# Minibinder variants against a Luteimonas DUF2188 protein

The starting design was a 94-residue minibinder that rested its second and third helices against a DUF2188 domain-containing protein from Luteimonas. All structures and shifts in binding came from computation, not experiment.

Target: MERTLIAVEPDNPGWQVRIDNYQVARNVERSVAIECATEMARDCHASIGVPTGVRVRMRCGDNVLVGACG

Starting design: HLSEAEIRRLARELRRRLRRIVRRGERVVREVRRLSAGERERLREKKRELERIIKEYYDVLNSYPLSLRVKMRALRPEIRKMFKILEVVRELSQ

In silico complex, binder last:
Amino acid sequence: MERTLIAVEPDNPGWQVRIDNYQVARNVERSVAIECATEMARDCHASIGVPTGVRVRMRCGDNVLVGACG
Amino acid sequence: HLSEAEIRRLARELRRRLRRIVRRGERVVREVRRLSAGERERLREKKRELERIIKEYYDVLNSYPLSLRVKMRALRPEIRKMFKILEVVRELSQ
Repeated sequence: MERTLIAVEPDNPGWQVRIDNYQVARNVERSVAIECATEMARDCHASIGVPTGVRVRMRCGDNVLVGACG
Repeated sequence: HLSEAEIRRLARELRRRLRRIVRRGERVVREVRRLSAGERERLREKKRELERIIKEYYDVLNSYPLSLRVKMRALRPEIRKMFKILEVVRELSQ
């Protein structure tokens, strides 16, 4: 079963948080976006039981998996 | 800077708005559950309707400061219900 990923990505301006095709937060600092995404991953896992995680896309283009539930 | 009273007022307003959207989503989910798998066009229409509802939810949420949102345990029921609605859209996408 695939892990549901909450994405933290650069935006213009600041940073954004996304799930699927939906922008959940925008125009925040990266650390704030990661906190938001981490709470969302926990709430998503608690709500529907799927494994979740947070993926951070760096400005260089690399993706880093941070934090996981389930 | 927002005062404590202003924070409480905005939090109640946000919660009321999100609850209304979630209730709409839940009604559409019930409609989806009454359709058979063979009613493909109607199911696609309901999927699109749910997608619009989910977008509206997050658009409203993003119209409020993030600091208000992350401090509000009162929003957890709405957040969890929206994830269940999102799961229905994912099922309809399979």

On binder helix 2, I54, K55 and Y58 gathered around target strand residue Y22. Y58 also reached target V24, and N62 hydrogen-bonded to the backbone of target Q23.

On binder helix 3, L66 met target V28 and V32, and R69 bonded to the backbone of target V24. R76 formed a salt bridge with target D43, R80 met target S47, and K84 and E87 leaned on target I48. F83 sat among target I19, M40, D43 and C44, with L86 against target I19 and Y22. R90 hydrogen-bonded to target T4 and paired with target D20.

Each mutant was built from and compared with the parent, the best design up to that point.

## 1. Y58R+E87D

Y58R+E87D was predicted to destabilize the complex severely. The mutant could not be placed reliably, so its contacts were unknown. Trading the ring beside target Y22 and V24 for a charge may have spoiled a nonpolar fit, although the acid beside target I48 was shortened too.

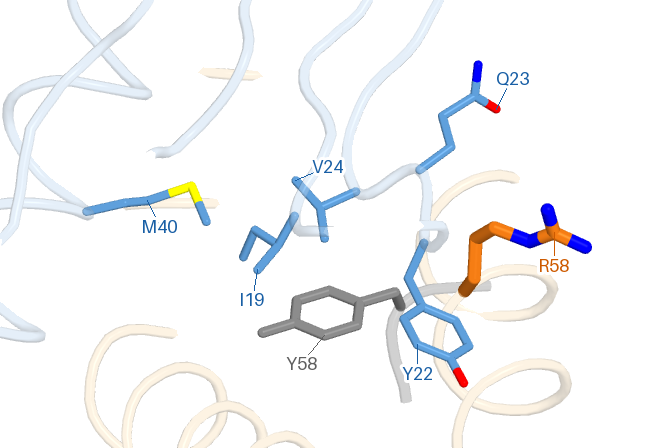
Y58R near target Y22 and V24, with the old side chain gray, the new one orange and target residues blue. Here and below, any dashes link polar atoms that lie close in one sampled model; the text follows the consensus of the predictions, so the two can differ.

## 2. I54Q+N62Y

Predicted binding was much weaker with I54Q+N62Y. Q54 hydrogen-bonded to target Y22 and Y62 to target R26, but positions 62 and 69 lost their bonds to the target backbone. The new polar contacts apparently could not offset those losses or the less hydrophobic side chain at 54.

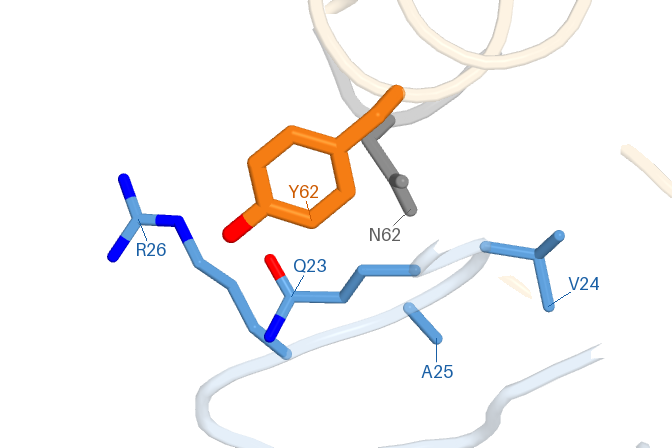
N62Y beside target Q23, V24, A25 and R26.

## 3. E51Q+I54V+R90I

E51Q+I54V+R90I was predicted to impair binding. Q51 still grazed target Y22, and V54 stayed against it. I90, however, gave up the hydrogen bond to target T4 and the salt bridge to target D20, neither of which a hydrocarbon side chain can make. That was a plausible cost, though binder R69 also lost its backbone bond.

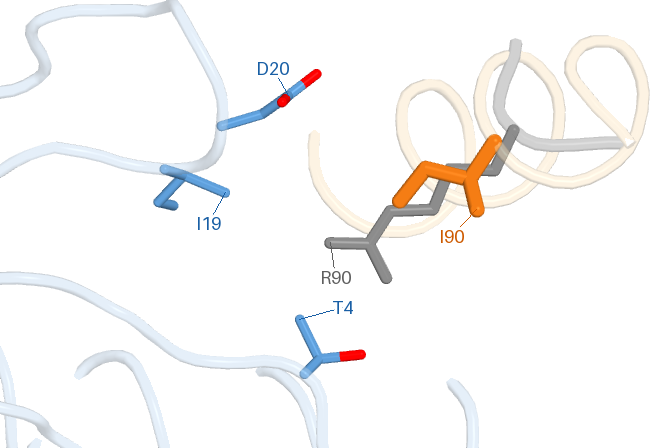
R90I with target T4, I19 and D20.

## 4. I54F+K84N+R90V

The I54F+K84N+R90V mutant was predicted to bind far worse. No dependable arrangement of the complex emerged. Valine could not replace arginine's polar links to target T4 and D20, but extra bulk beside target Y22 or a shorter reach toward target I48 could also have contributed.

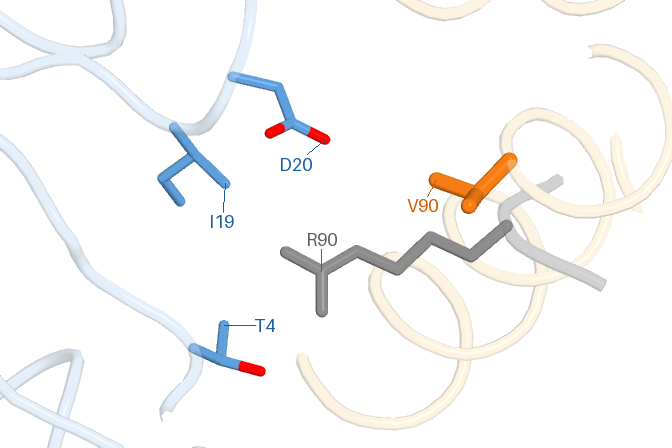
R90V near target T4, I19 and D20.

## 5. E51L+R76Y

With E51L+R76Y, predicted binding was far weaker, and the binder's placement was uncertain. E51 had only skimmed target Y22, whereas R76 had paired with target D43. Removing that positive charge was a possible cause.

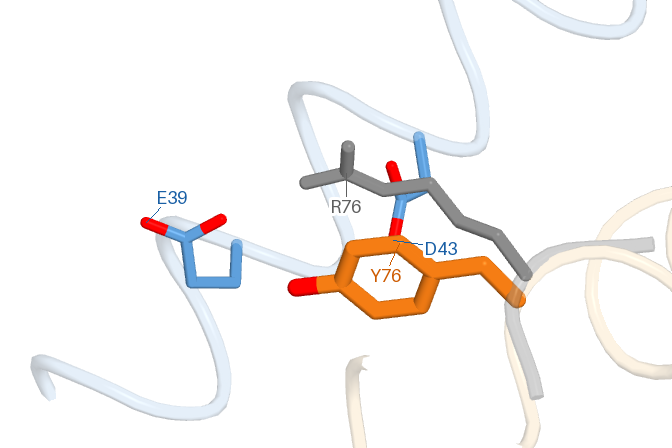
R76Y laid onto the parent's pose, near target E39 and D43.

## 6. I79K+E87T

I79K+E87T was predicted to improve binding. I79 had hardly reached target D43, while K79 lay against it and formed a salt bridge. T87 drew back from target I48, and binder R69 lost its backbone bond. The added charge pairing seemed a likely benefit, though the changes were not tested separately. This mutant became the parent.

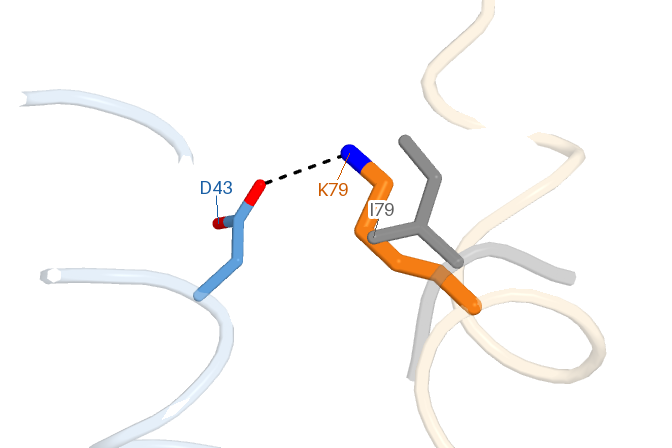
I79K beside target D43.

## 7. I54R+L66Y+R90T

I54R+L66Y+R90T was predicted to destabilize the complex greatly, and gave no trustworthy structure to inspect. It put a charge at the nonpolar contact with target Y22, enlarged a residue at the edge of target V28 and V32, and removed the partner of target D20. Any of these could have mattered.

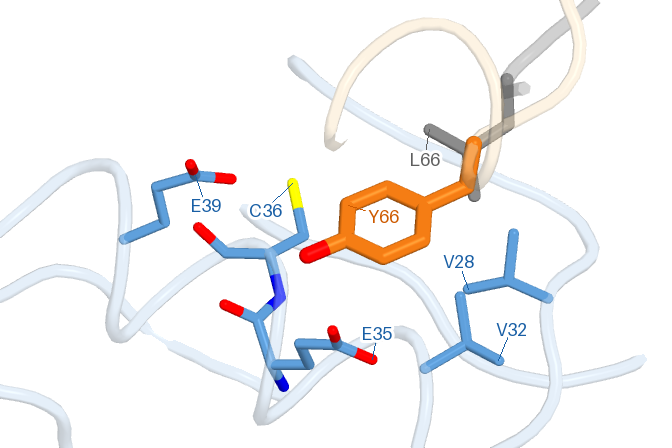
L66Y near target V28, V32 and C36.

## 8. I54W+F83Y+L86N

The I54W+F83Y+L86N mutant was predicted to bind much more weakly. W54 reached target I19 as well as Y22, but Y83 lost the contacts F83 had with target M40 and I48. N86 left target I19 and Y22 and only brushed D20. Added polarity at 83 and 86 probably suited this largely hydrophobic patch poorly.

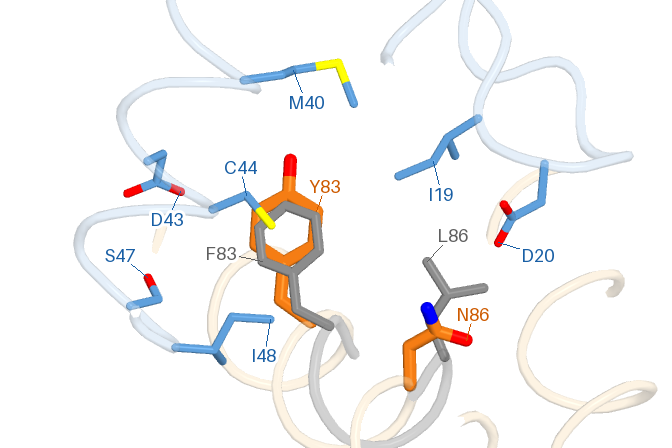
F83Y and L86N among target I19, D20, M40, D43, C44 and I48.

## 9. L66R+R80A+L86M

L66R+R80A+L86M left predicted binding about the same. R66 settled against target V28, while the short A80 nearly let go of target S47. M86 kept target I19 but not D20 or Y22. Gains and losses may have balanced, and the parent was retained.

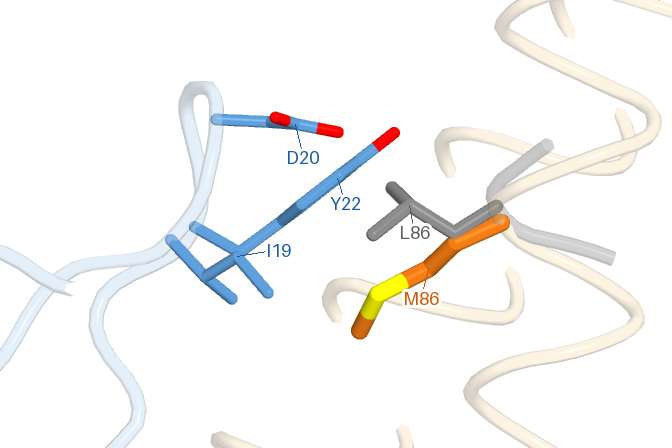
L86M beside target I19, D20 and Y22.

## 10. N62W+R80Q+L86W

N62W+R80Q+L86W was predicted to impair binding sharply. W62 exchanged the backbone bond to target Q23 for one to V24 and spread over A25 and R26. W86 added contact with target T4 and a hydrogen bond to D20, while Q80 withdrew from target S47. The mostly richer contacts did not explain the result.

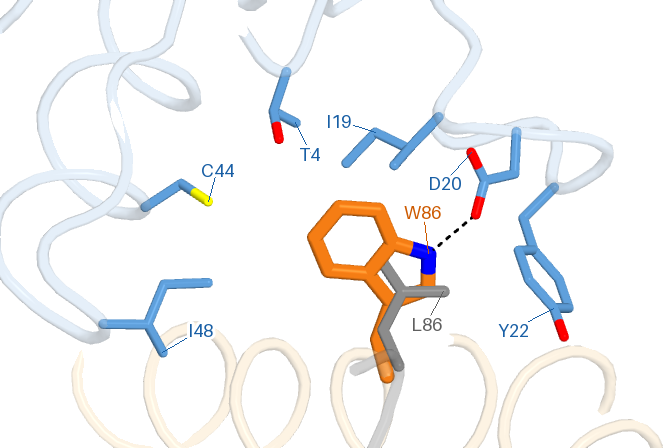
L86W among target T4, I19, D20 and Y22.

## 11. K55W+N62V

Predicted binding was essentially unchanged by K55W+N62V. W55, like the lysine, only skimmed target Y22. V62 lost the backbone bond to target Q23 but rested on target V24 and R26, suggesting that compact nonpolar contact could substitute for it. Neither change was kept.

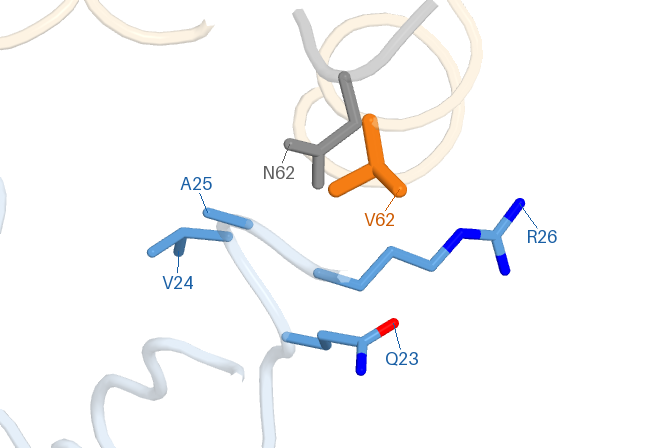
N62V alongside target Q23, V24 and R26.

## 12. L66W+F83V

L66W+F83V was predicted to bind worse. W66 found no lasting hold on the target. V83 still met target D43 and C44 but no longer reached M40 or I48, so valine was probably too small for the space the ring had filled.

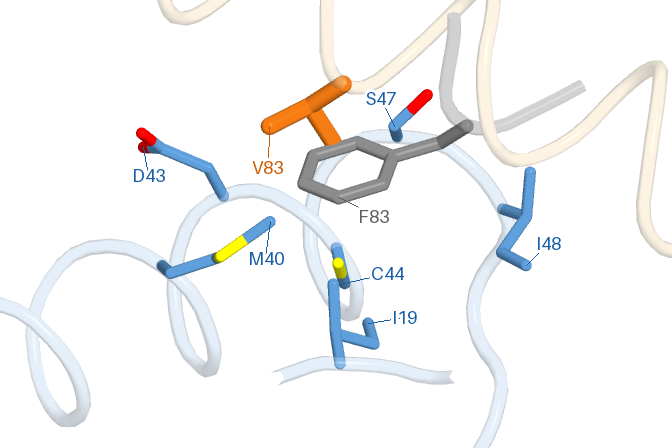
F83V among target M40, D43, C44 and I48.

## 13. I54V+Y58M+F83Y

I54V+Y58M+F83Y was predicted to destabilize the complex. V54 kept target Y22, and M58 kept target Y22 and V24. Neither M58 nor Y83 retained the parent's contact with target M40, so uncovering that hydrophobic side chain may have been the cost.

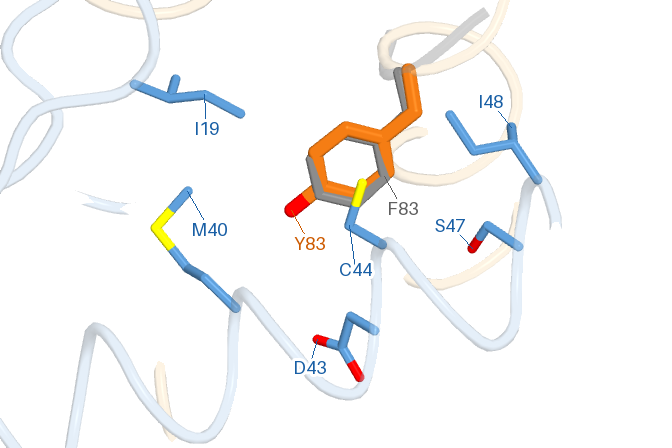
F83Y with target M40, D43, C44, S47 and I48.

## 14. E51F+R80H+T87V

Predicted binding was weaker for E51F+R80H+T87V. F51 came to rest on target Y22, and H80 hydrogen-bonded to target S47. V87 traded a faint contact with target I48 for faint ones with target M1 and V50. Binder R90 lost its hydrogen bond to target T4, a possible cost that could not be assigned to any single change.

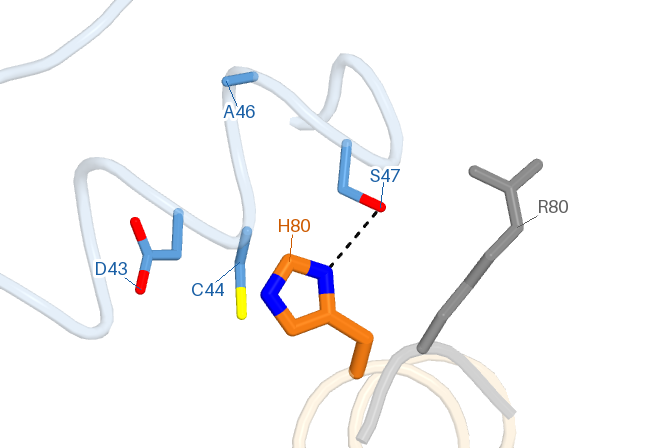
R80H near target D43, A46 and S47.

## 15. E51F+Y58F+R80K

The E51F+Y58F+R80K mutant was predicted to bind more tightly. F51 lay against target Y22, which glutamate had scarcely reached. F58 kept target Y22, V24 and M40 without the hydroxyl, K80 kept target S47, and binder T87 closed on target I48.

A more hydrophobic surround for target Y22 may have helped, though mutant 14 showed that F51 did not guarantee a gain. All three changes passed into the new parent.

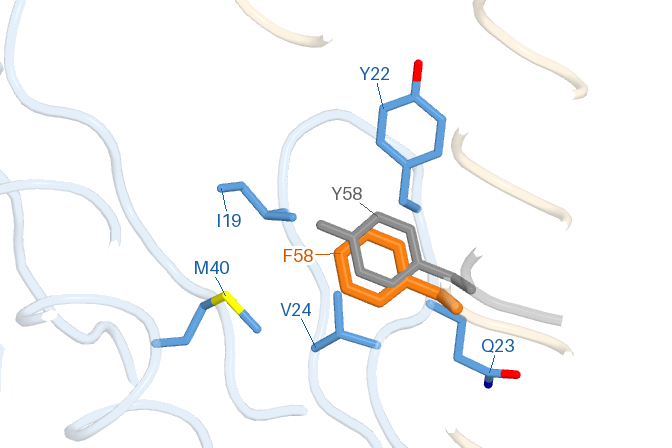
Y58F among target Y22, V24 and M40.

## 16. K80R+T87R

K80R+T87R made little difference to predicted binding. R80 added a salt bridge to target D43 and a backbone hydrogen bond with target S47, and R87 maintained contact with target I48. Binder F58 lost target M40, perhaps cancelling the gains. The parent stayed.

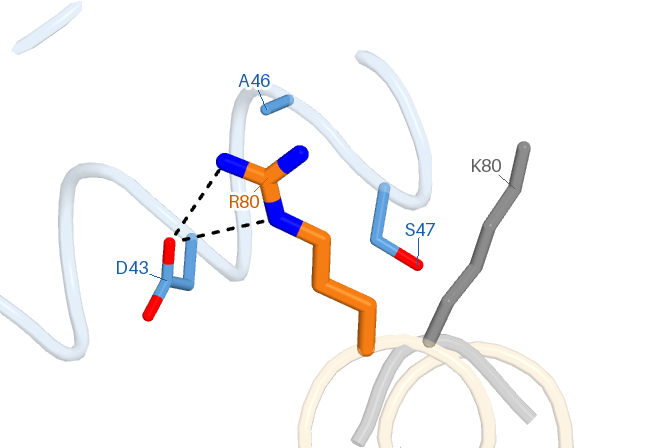
K80R beside target D43, A46 and S47.

## 17. L61R+T87R

L61R+T87R was predicted to bind about as well as the parent and was not carried forward. Where L61 had made no lasting contact, R61 bonded to the backbone of target V24, with no evident net benefit. R87 lay along target I48 as threonine had, presumably using its hydrocarbon stem.

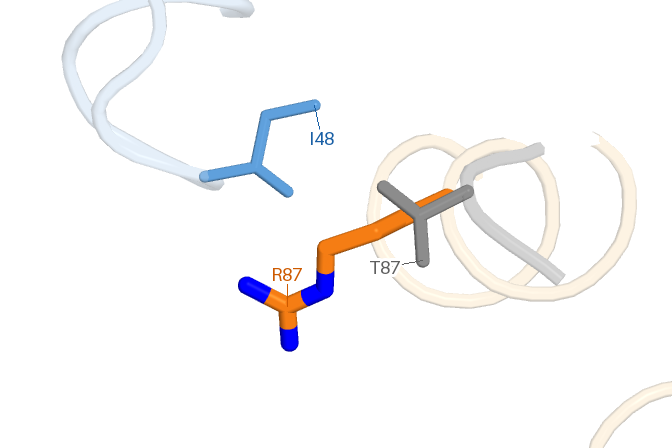
T87R next to target I48.

## 18. N62Y+M72E+V89L

N62Y+M72E+V89L was predicted to impair binding severely, leaving no reliable binding geometry. In the parent, N62 bonded to the backbone of target V24, M72 had no regular partner, and V89 only grazed target Y22. As in mutants 2 and 10, a large ring at 62 may have fitted poorly. E72 also added negative charge facing an acidic target helix.

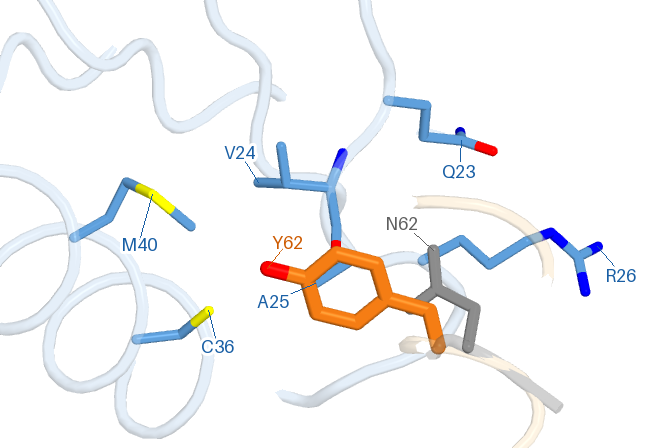
N62Y laid onto the parent's pose, near target Q23, V24, A25 and R26.

## 19. L61R+K80R

Predicted binding was weaker with L61R+K80R. R61 again reached the backbone of target V24, and R80 kept target S47 without the salt bridge seen in mutant 16. Binder F58 lost target M40, and binder L86 lost target D20. Each change had been tolerated alongside T87R, so their effects appeared to depend on context.

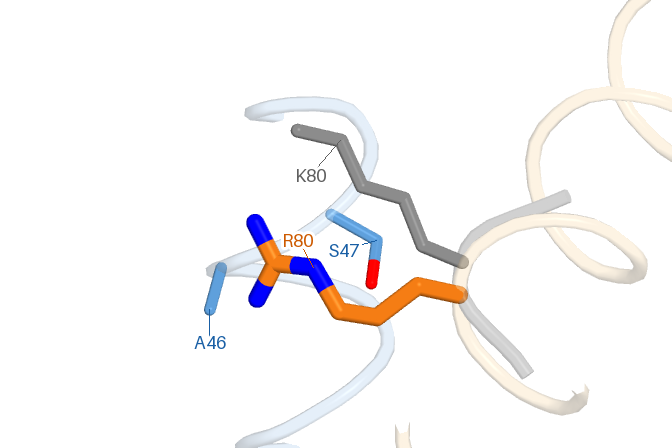
K80R near target A46 and S47.

## The best design and what the target favored

Mutant 15 was the best overall. It carried E51F+Y58F+I79K+R80K+E87T relative to the start and was predicted to bind far more tightly, with a confidently modelled interface.

Final design: HLSEAEIRRLARELRRRLRRIVRRGERVVREVRRLSAGERERLREKKRELFRIIKEYFDVLNSYPLSLRVKMRALRPEKKKMFKILTVVRELSQ

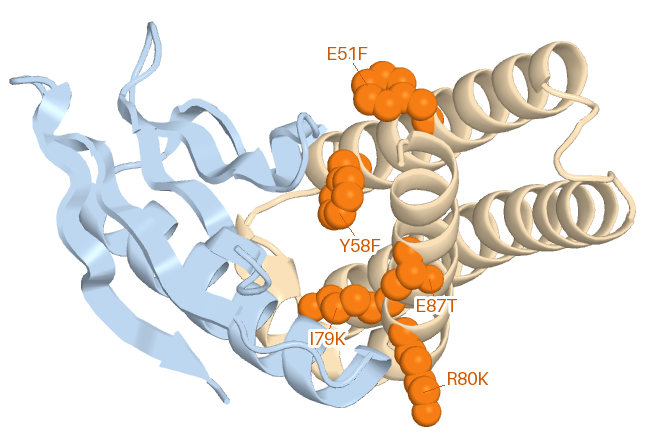
The whole final complex, with the target pale blue, the binder pale orange and side chains that differ from the start as orange spheres.

The predictions favored a hydrophobic center. Binder F51, I54 and F58 surrounded target Y22, with L86 joining from helix 3, while F58 and F83 covered target M40. Phenylalanine appeared best suited to 83, since every mutant with valine or tyrosine there fared worse.

Around that center, they favored positive side chains opposite the target's acids: K79 for target D43, and R90 for target D20 and nearby T4. Position 62 suited a compact residue against the target strand, either asparagine or valine. K80 and T87 met target S47 and I48, although these edge positions tolerated some variety.

Because changes came in groups, the warnings for single positions remained inferences. The predictions argued against large rings at 62, charged or strongly polar residues at 54, 58 and 86, and removal of the arginines at 76 and 90. They favored keeping the hydrophobic center and its flanking salt bridges intact over simply adding bulk or hydrogen bonds.